The target is a DUF86 domain-containing protein from Methanomicrobiales.

Target sequence: MDRDLSLLKDIQIMCSDAISFLGNRSREDLMKDRQLQYALIRCLEVIGEAAKLVSSDTKDRYPEIPWSEYAKTRDFLIHSYAKIDTDIIWQSVKNDLPELLRILNNPAR

Starting nanobody, numbered sequentially along the chain: QVQLQESGGGLVQAGGSLRLSCAASGRNSRRGAMGWFRQAPGKEREFVAAVLRIGGITYYADSVKGRFTISRDNAKNTVFLQMNSLKPEDTAVYYCAGNVDVDYLRRASDENYWGKGTQVTVSS

Computed backbone of the complex, before any changes:
């Protein structure tokens, strides 16, 4: 079994879930909805953990993905759990995850 | 080859403001965090600020917290440093850095990409 393929699939699923969970909600809607915040944090946690575990060979196939930054974002969110930083959640899900999903769905030439 | 182009330096009175920018280009120019280091005459290059590409997470040296703001425009692959309430102690050559390791922010490294630097001079 190829662990990297499973990890990449986990990332793709979590990107899709996070984008769908946020939907058309505004930043203000996110700030008011702790259940949504927790769901999105879980998605970001899985993405970051998988990014840590992906092999260097696979990371070299996706050089435009900043793998360590996704891992760092996960670490930051976990350490700040009691004080959720909704700006990080918003920026990650709104601006970063769609590009990550696009790259993973469209492998390097 | 990654290329970094700084702009925005100059001479300013104490208490004034400057905004630095750094555009990155080239293969793998989007790798890693970007940030700013500075070097005053006779001193070692020191960390100023960094911003992740992902999540918008920012880091600052203690000496600049509350006065400097780093931001990033991912579409233009450009990072900015807004410097307010400038002090004579902020006088230095400011270097844009790419491929910054967020686990070791206080270290300049051979693995970083560097711009040529831009002079900031703050007069009393």

All structures here were modeled, and the effects on binding are estimates that no experiment has tested.

## Design 1: G55N and I57P

We began with G55N and I57P, both in the nanobody's CDR2, and the design was predicted to bind worse. Gly55 had made a backbone hydrogen bond to the target's Asp96, while Ile57 lay against the target's Thr73, Phe76 and Ile88. The variant had no reliable pose. Asparagine may have crowded the loop, or proline may have distorted it. The starting sequence remained the working design.

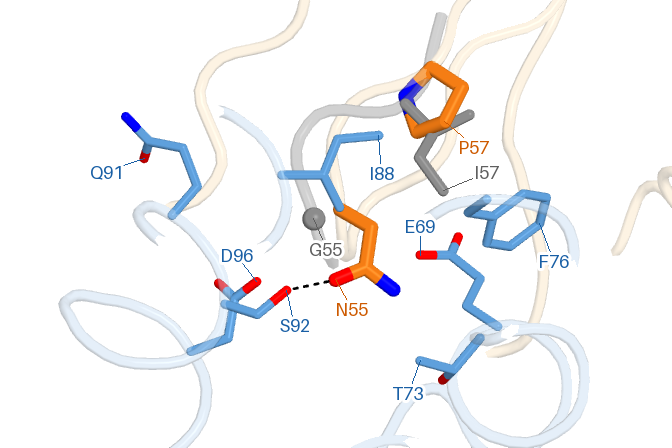
G55N and I57P near the target's Thr73, Phe76, Ile88 and Asp96, with old side chains gray, new ones orange and target residues blue. Dashes in these pictures mark polar contacts in a single prediction; some don't hold up in repeat predictions, and the text doesn't count them.

## Design 2: R53D and I54F

R53D with I54F, also in CDR2, reduced predicted binding. Both original residues had hydrogen-bonded through their backbones to the target's Glu69, and Ile54 had nestled among the target's Pro66, Glu69, Tyr70 and Asp96. The model could not place the variant with confidence. An aspartate beside this acidic surface and a ring in isoleucine's place were both plausible liabilities, and neither was kept.

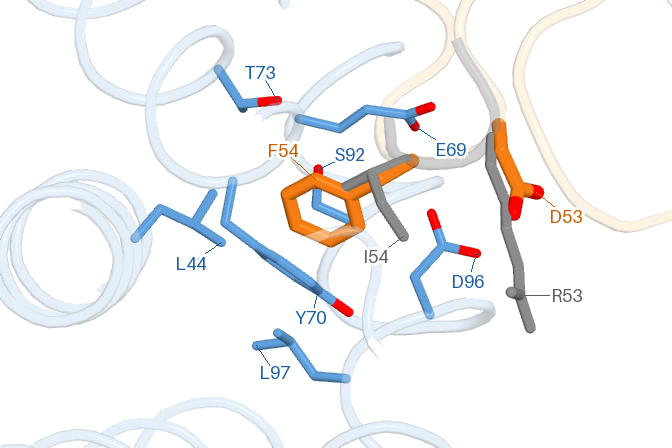
R53D and I54F beside the target's Glu69, Tyr70 and Asp96.

## Design 3: R31N, R53K and Y59M

With R31N in CDR1, plus R53K and Y59M in CDR2, predicted binding was essentially unchanged. Asn31 only grazed the target's Pro63, as arginine had, and Lys53 preserved the backbone bond to the target's Glu69. Met59 leaned on the target's Lys72 and Phe76, where tyrosine had merely brushed Lys72. The extra contact brought no net gain, so the working design stayed.

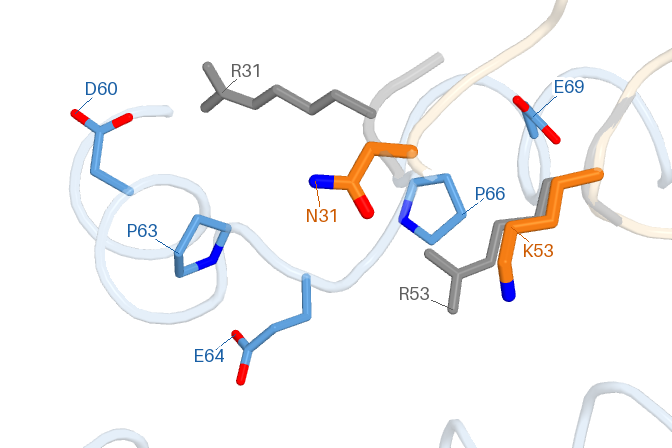
R31N and R53K near the target's Pro63, Glu64, Pro66 and Glu69.

## Design 4: G55S and V100I

The design carrying G55S and the CDR3 mutation V100I was predicted to bind better. Ser55 kept glycine's backbone bond to the target's Asp96, and now both touched and hydrogen-bonded to the target's Thr73. The nanobody's Arg53 also settled against the target's Pro66. Position 100 made no lasting contact before or after, so serine's small polar side chain was the likelier contributor, though it was not tested alone. Both mutations entered the working design.

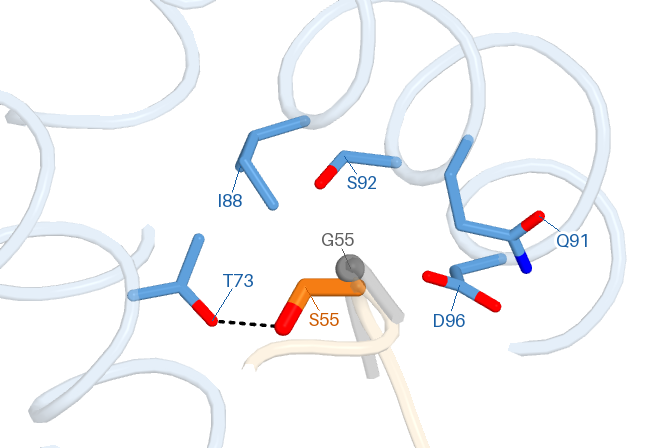
G55S with the target's Thr73, Ser92 and Asp96.

## Design 5: I54L and Y59R

Predicted binding fell sharply with I54L and Y59R. Ile54 had rested on the target's Glu69, Tyr70 and Asp96, Tyr59 had no consistent contact, and the variant lacked a trustworthy pose. Leucine is as large as isoleucine but branches farther from the backbone, so shape may have mattered, although Arg59 could also have contributed. We kept design 4.

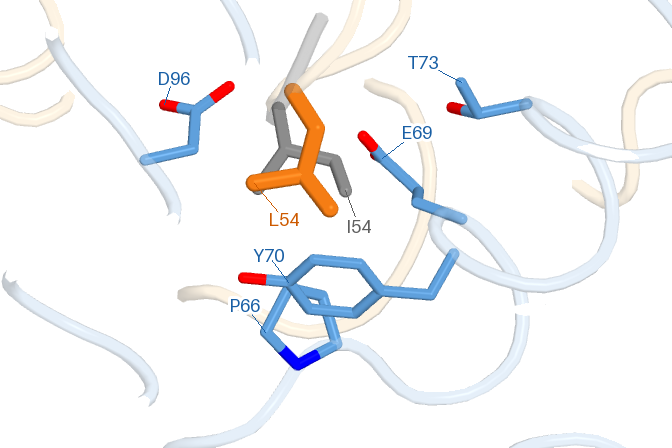
I54L among the target's Glu69, Tyr70 and Asp96.

## Design 6: G32N and I54M

Combining G32N in CDR1 with I54M gave a design predicted to bind much worse. Gly32 had sat at the fringe of the target's Glu69, which Ile54 contacted with both backbone and side chain. No dependable complex emerged. Flexible methionine may have filled the site less well than isoleucine, or asparagine may have been too large at 32. Both were discarded.

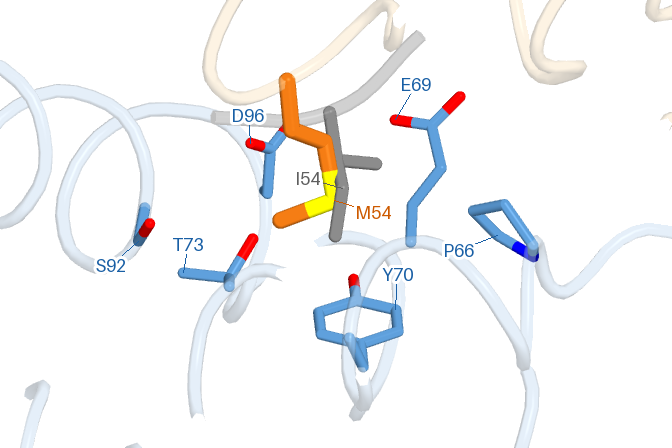
I54M near the target's Pro66, Glu69, Tyr70 and Asp96.

## Design 7: R53H and I54Y

R53H and I54Y greatly reduced predicted binding. By now Arg53 had been lying along the target's Pro66 and Glu69 and hydrogen-bonding to the backbone of its Glu64. The variant's placement was too uncertain to show what survived. As in design 2, a ring at 54 accompanied the loss, hinting at limited room, but position 53 had again changed too. Design 4 stood.

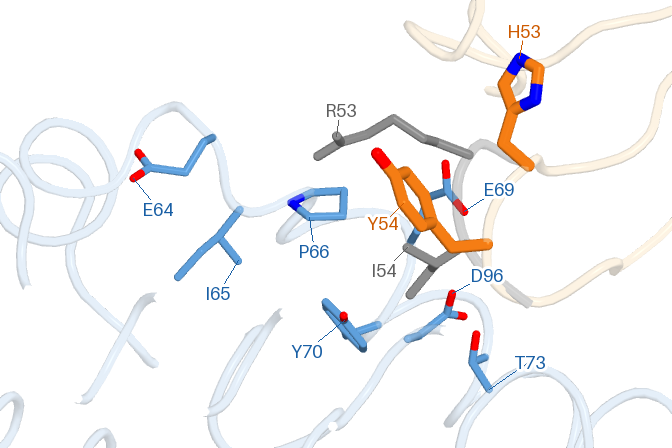
R53H and I54Y beside the target's Glu64, Pro66, Glu69 and Tyr70.

## Design 8: R53Y and I100K

With R53Y and I100K, the nanobody was predicted to bind far worse and had no convincing pose. Tyrosine removed the arginine that had reached the target's Glu64. Ile100 had not steadily touched the target, but a charge there might have disturbed the nanobody's own loops. This pair could not separate those explanations, and we set it aside.

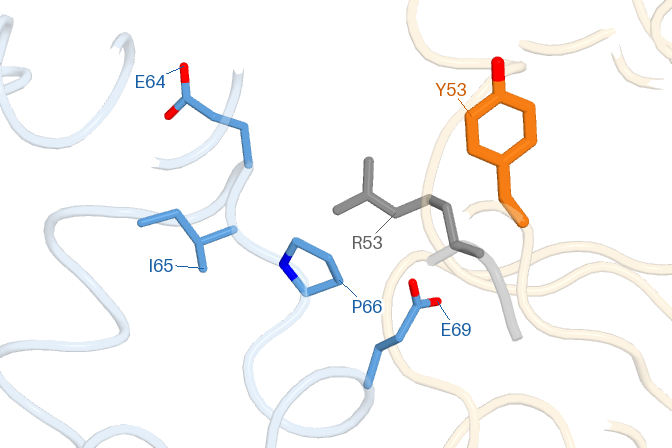
R53Y near the target's Glu64, Pro66 and Glu69.

## Design 9: L52M and R53Y

Pairing R53Y with L52M, its neighbor in CDR2, improved predicted binding. Leu52 had touched the target's Glu69, and the longer methionine reached its Lys72 as well. Tyr53 gave up arginine's side-chain contacts but held the backbone bond to Glu69. Elsewhere, the nanobody's Arg31 formed a salt bridge with the target's Glu99, and its Ser55 gained a hydrogen bond to the target's Ser92.

Tyrosine was therefore acceptable at 53, suggesting that Lys100 had hurt design 8, unless tyrosine depended on Met52. This became the working design.

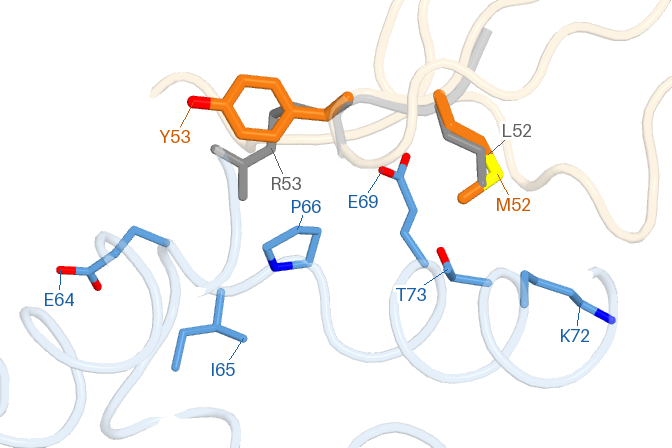
L52M and R53Y with the target's Pro66, Glu69 and Lys72.

## Design 10: A33N and S55Q

A33N in CDR1 and S55Q brought a large drop in predicted binding. Ala33 had made a backbone bond to the target's Glu69, and Ser55 had bonded to the target's Thr73, Ser92 and Asp96. The variant could not be reliably positioned. Both replacements added bulk where the backbone approached the target closely, which may have forced the partners apart. We stayed with design 9.

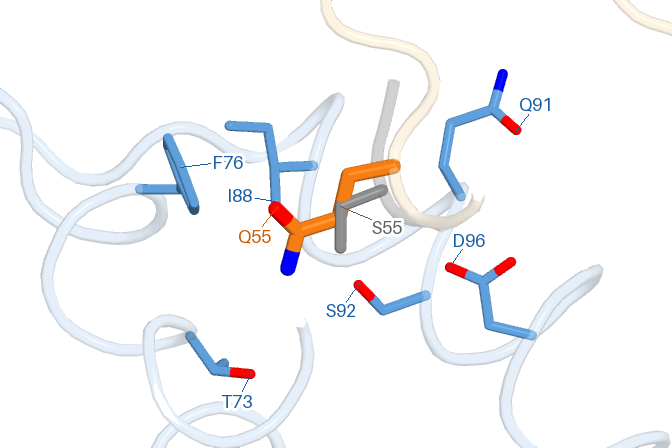
S55Q near the target's Thr73, Ser92 and Asp96.

## Design 11: Y53Q and S55P

The design with Y53Q and S55P was predicted to bind much worse, and its pose was unresolved. Glutamine could in principle have kept Tyr53's backbone bond to the target's Glu69. Proline, however, lacks both serine's hydroxyl and a backbone NH, so it probably could not sustain the bonds to the target's Thr73 and Asp96. Neither mutation was retained.

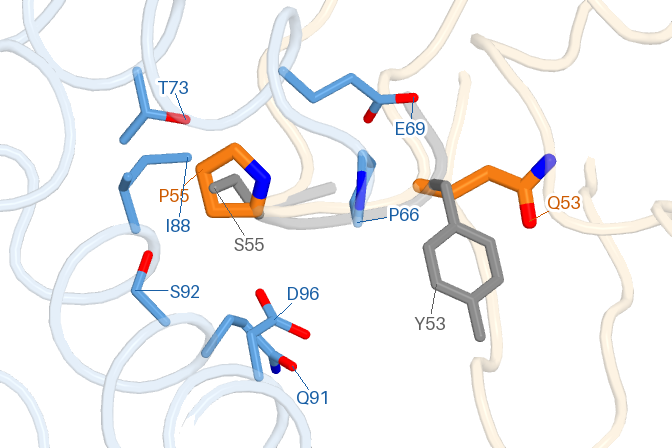
Y53Q and S55P beside the target's Glu69, Thr73 and Asp96.

## Design 12: S29F and I54V

S29F in CDR1 and I54V left predicted binding about the same. Position 29 found no stable partner either way. Val54 kept isoleucine's contacts and added the target's Pro66. The nanobody's Arg31 gained a hydrogen bond to the target's Glu64 backbone, and its Tyr53 gained one to the target's Glu99, while its Ser55 lost the bond to Ser92 on the target. Valine branches at the beta carbon, like isoleucine, which may explain why it was tolerated. Design 9 remained the working design.

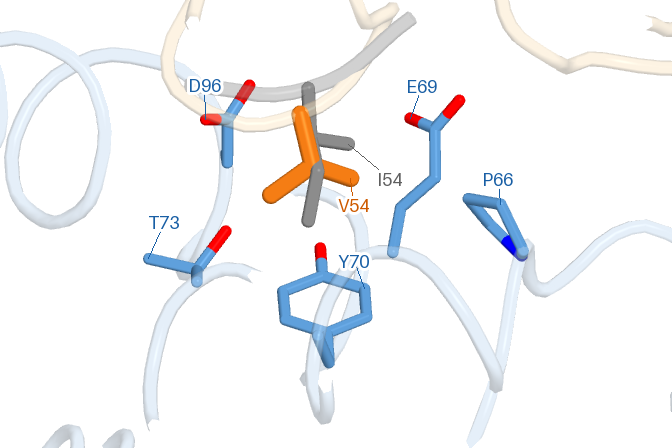
I54V among the target's Pro66, Glu69, Tyr70 and Asp96.

## Design 13: G32Y and Y53A

Predicted binding was much reduced by G32Y and Y53A. Gly32 had skimmed the target's Glu69, and Tyr53 had bonded to it through the backbone, but the variant yielded no credible pose. A ring may not have fitted at 32, or alanine may have left CDR2 poorly supported. Both mutations were dropped.

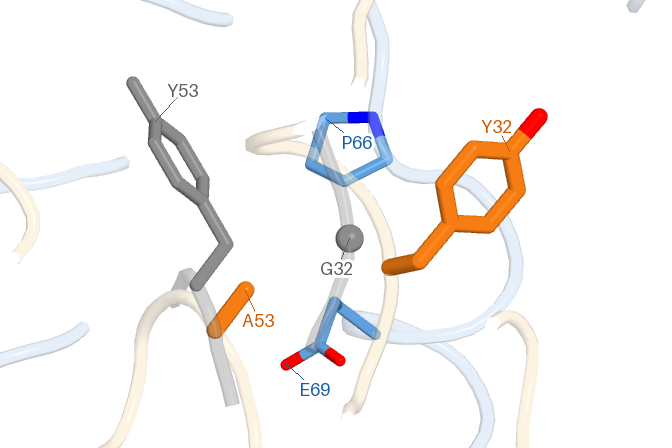
G32Y and Y53A near the target's Pro66 and Glu69.

## Design 14: S29F, G32A and I54V

The combination of S29F, G32A and I54V was predicted to bind better than the working design. It differed from design 12 only by G32A, so alanine made the difference in this background. Yet Ala32, like glycine, hardly touched the target's Glu69. The contact changes of design 12 recurred, and the nanobody's Arg31 now also lay on the target's Pro66. Alanine may have steadied CDR1 without the bulk of asparagine or tyrosine. All three mutations were carried forward.

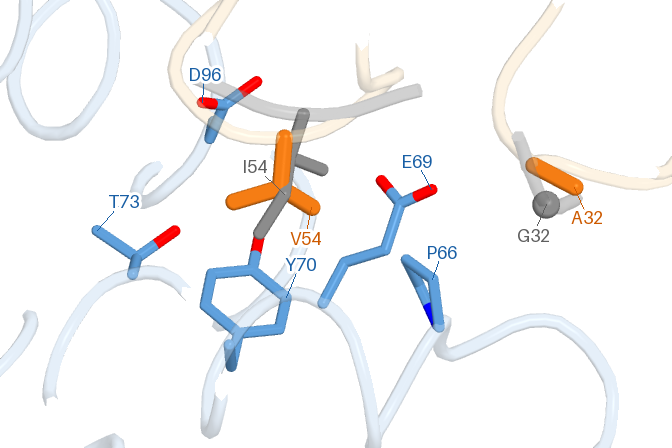
G32A and I54V with the target's Pro66, Glu69, Tyr70 and Asp96.

## Design 15: G56F and I57V

With G56F and I57V in CDR2, predicted binding improved. Gly56 had scarcely reached the target's Gln91, whereas phenylalanine packed against it. Val57 maintained isoleucine's hydrophobic contact with the target's Phe76 and Ile88. In CDR3, Val102 gained contact with the target's Ser68 and Glu69, although the nanobody's Arg31 lost its bond to the target's Glu64 and its Val54 left the target's Pro66. The ring's added surface may have helped, but the two mutations were only tested together. Both joined the working design.

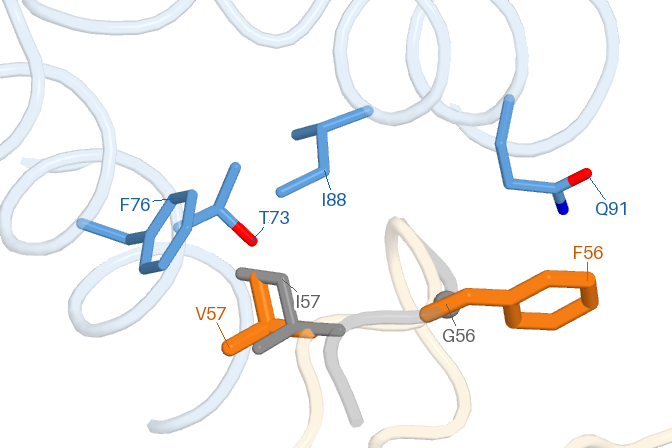
G56F and I57V beside the target's Phe76, Ile88 and Gln91.

## Design 16: R31K and V54E

R31K with V54E was predicted to bind far worse, with no secure pose. Arg31 had stretched across the target's Glu64 and Pro66 and paired with its Glu99, despite the like charge of the target's Arg102 nearby. Lysine kept that positive charge. Glutamate at 54, however, put an acid between the target's Glu69 and Asp96, making repulsion the likelier explanation. Design 15 was retained.

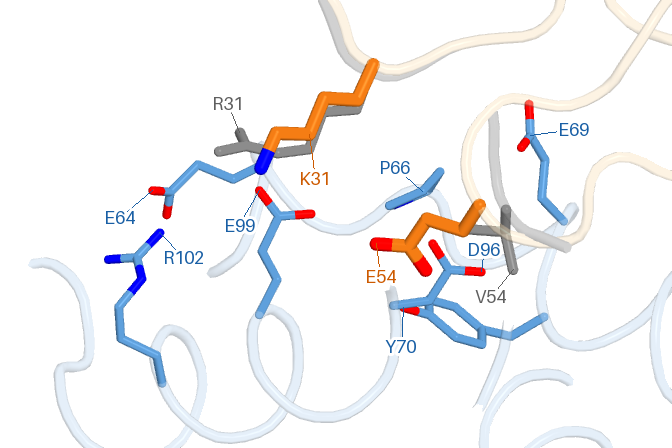
R31K and V54E laid onto the earlier design's pose, near the target's Glu69, Asp96, Glu99 and Arg102.

## Design 17: Y53K and S55G

Y53K and S55G strongly reduced predicted binding. Lys53 traded tyrosine's hydrogen bond to the target's Glu99 for salt bridges with Glu99 and Asp96. Gly55 kept the backbone bond to the target's Asp96 but lost serine's hold on its Thr73. The nanobody's Arg31 no longer packed against the target's Pro66 and Glu99, and its Val102 left the target's Ser68. Since lysine had been tolerated in design 3, losing serine was a reasonable suspect. The new salt bridges did not compensate, and neither mutation was kept.

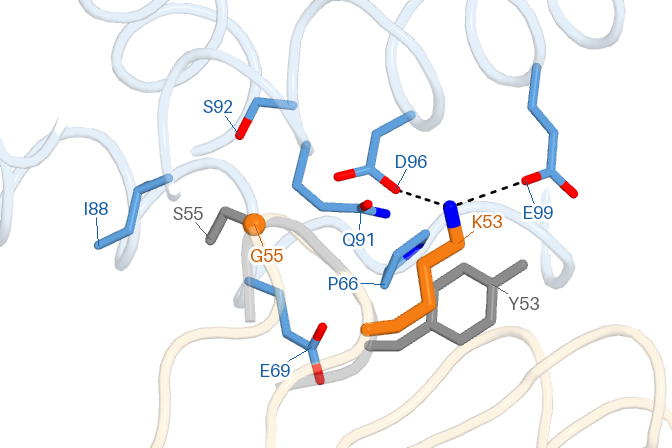
Y53K and S55G with the target's Glu69, Asp96 and Glu99.

## Design 18: S55R and Y59E

For S55R and Y59E, predicted binding was far lower and the pose uncertain. Ser55 had fitted against the target's Thr73 and Asp96, while Tyr59 had only brushed its Lys72. Both new charges looked complementary, but arginine was probably too large, in keeping with the designs carrying asparagine or glutamine at 55. The working design did not change.

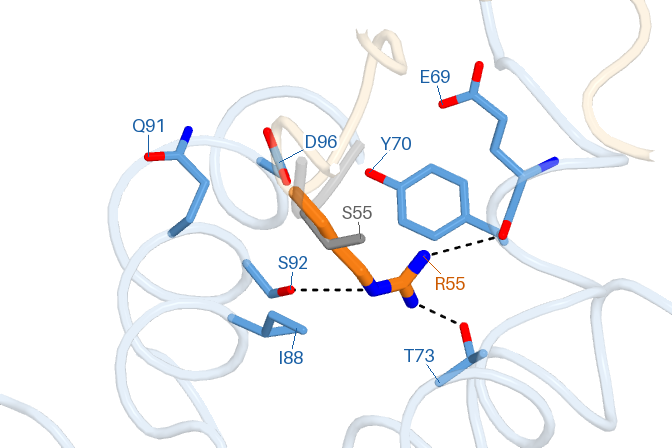
S55R near the target's Thr73, Ser92 and Asp96.

## What the target favors

Design 15 was the best overall. It had a confidently modeled interface and was predicted to bind far better than the starting nanobody.

Final sequence: QVQLQESGGGLVQAGGSLRLSCAASGRNFRRAAMGWFRQAPGKEREFVAAVMYVSFVTYYADSVKGRFTISRDNAKNTVFLQMNSLKPEDTAVYYCAGNIDVDYLRRASDENYWGKGTQVTVSS

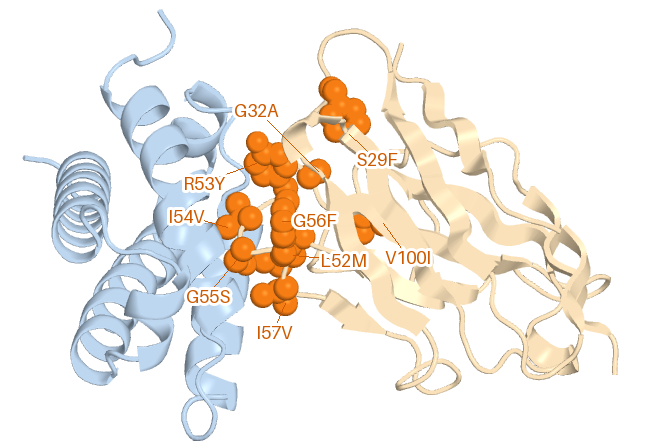
The final complex, with the target pale blue, the nanobody pale orange and side chains that differ from the start shown as orange spheres.

The predictions favored a binder anchored by backbone hydrogen bonds, from its positions 33, 53 and 54 to the target's Glu69 and from 55 to the target's Asp96. Around these they favored a beta-branched hydrophobic residue at 54, serine at 55 to engage the target's Thr73, and small residues at 32 and 33, with alanine preferred over glycine at 32.

Farther out, the favored nanobody placed Met52 along the target's Glu69, Lys72 and Thr73, Phe56 on its Gln91, and Val57 on its Phe76 and Ile88. The nanobody's Arg31 and Tyr53 supplied a positive charge and a hydrogen bond for the target's Glu99. In CDR3, Val102 packed on the target's Ser68, Glu69 and Lys72, and Asp103 hydrogen-bonded to that serine and paired with that lysine.

The predictions argued against bulk at binder positions 32, 33 and 55, proline in CDR2, acids at 53 or 54, and rings, leucine or methionine at 54, though each was seen only alongside another mutation. On this largely acidic site, a close fit appeared to matter more than additional salt bridges.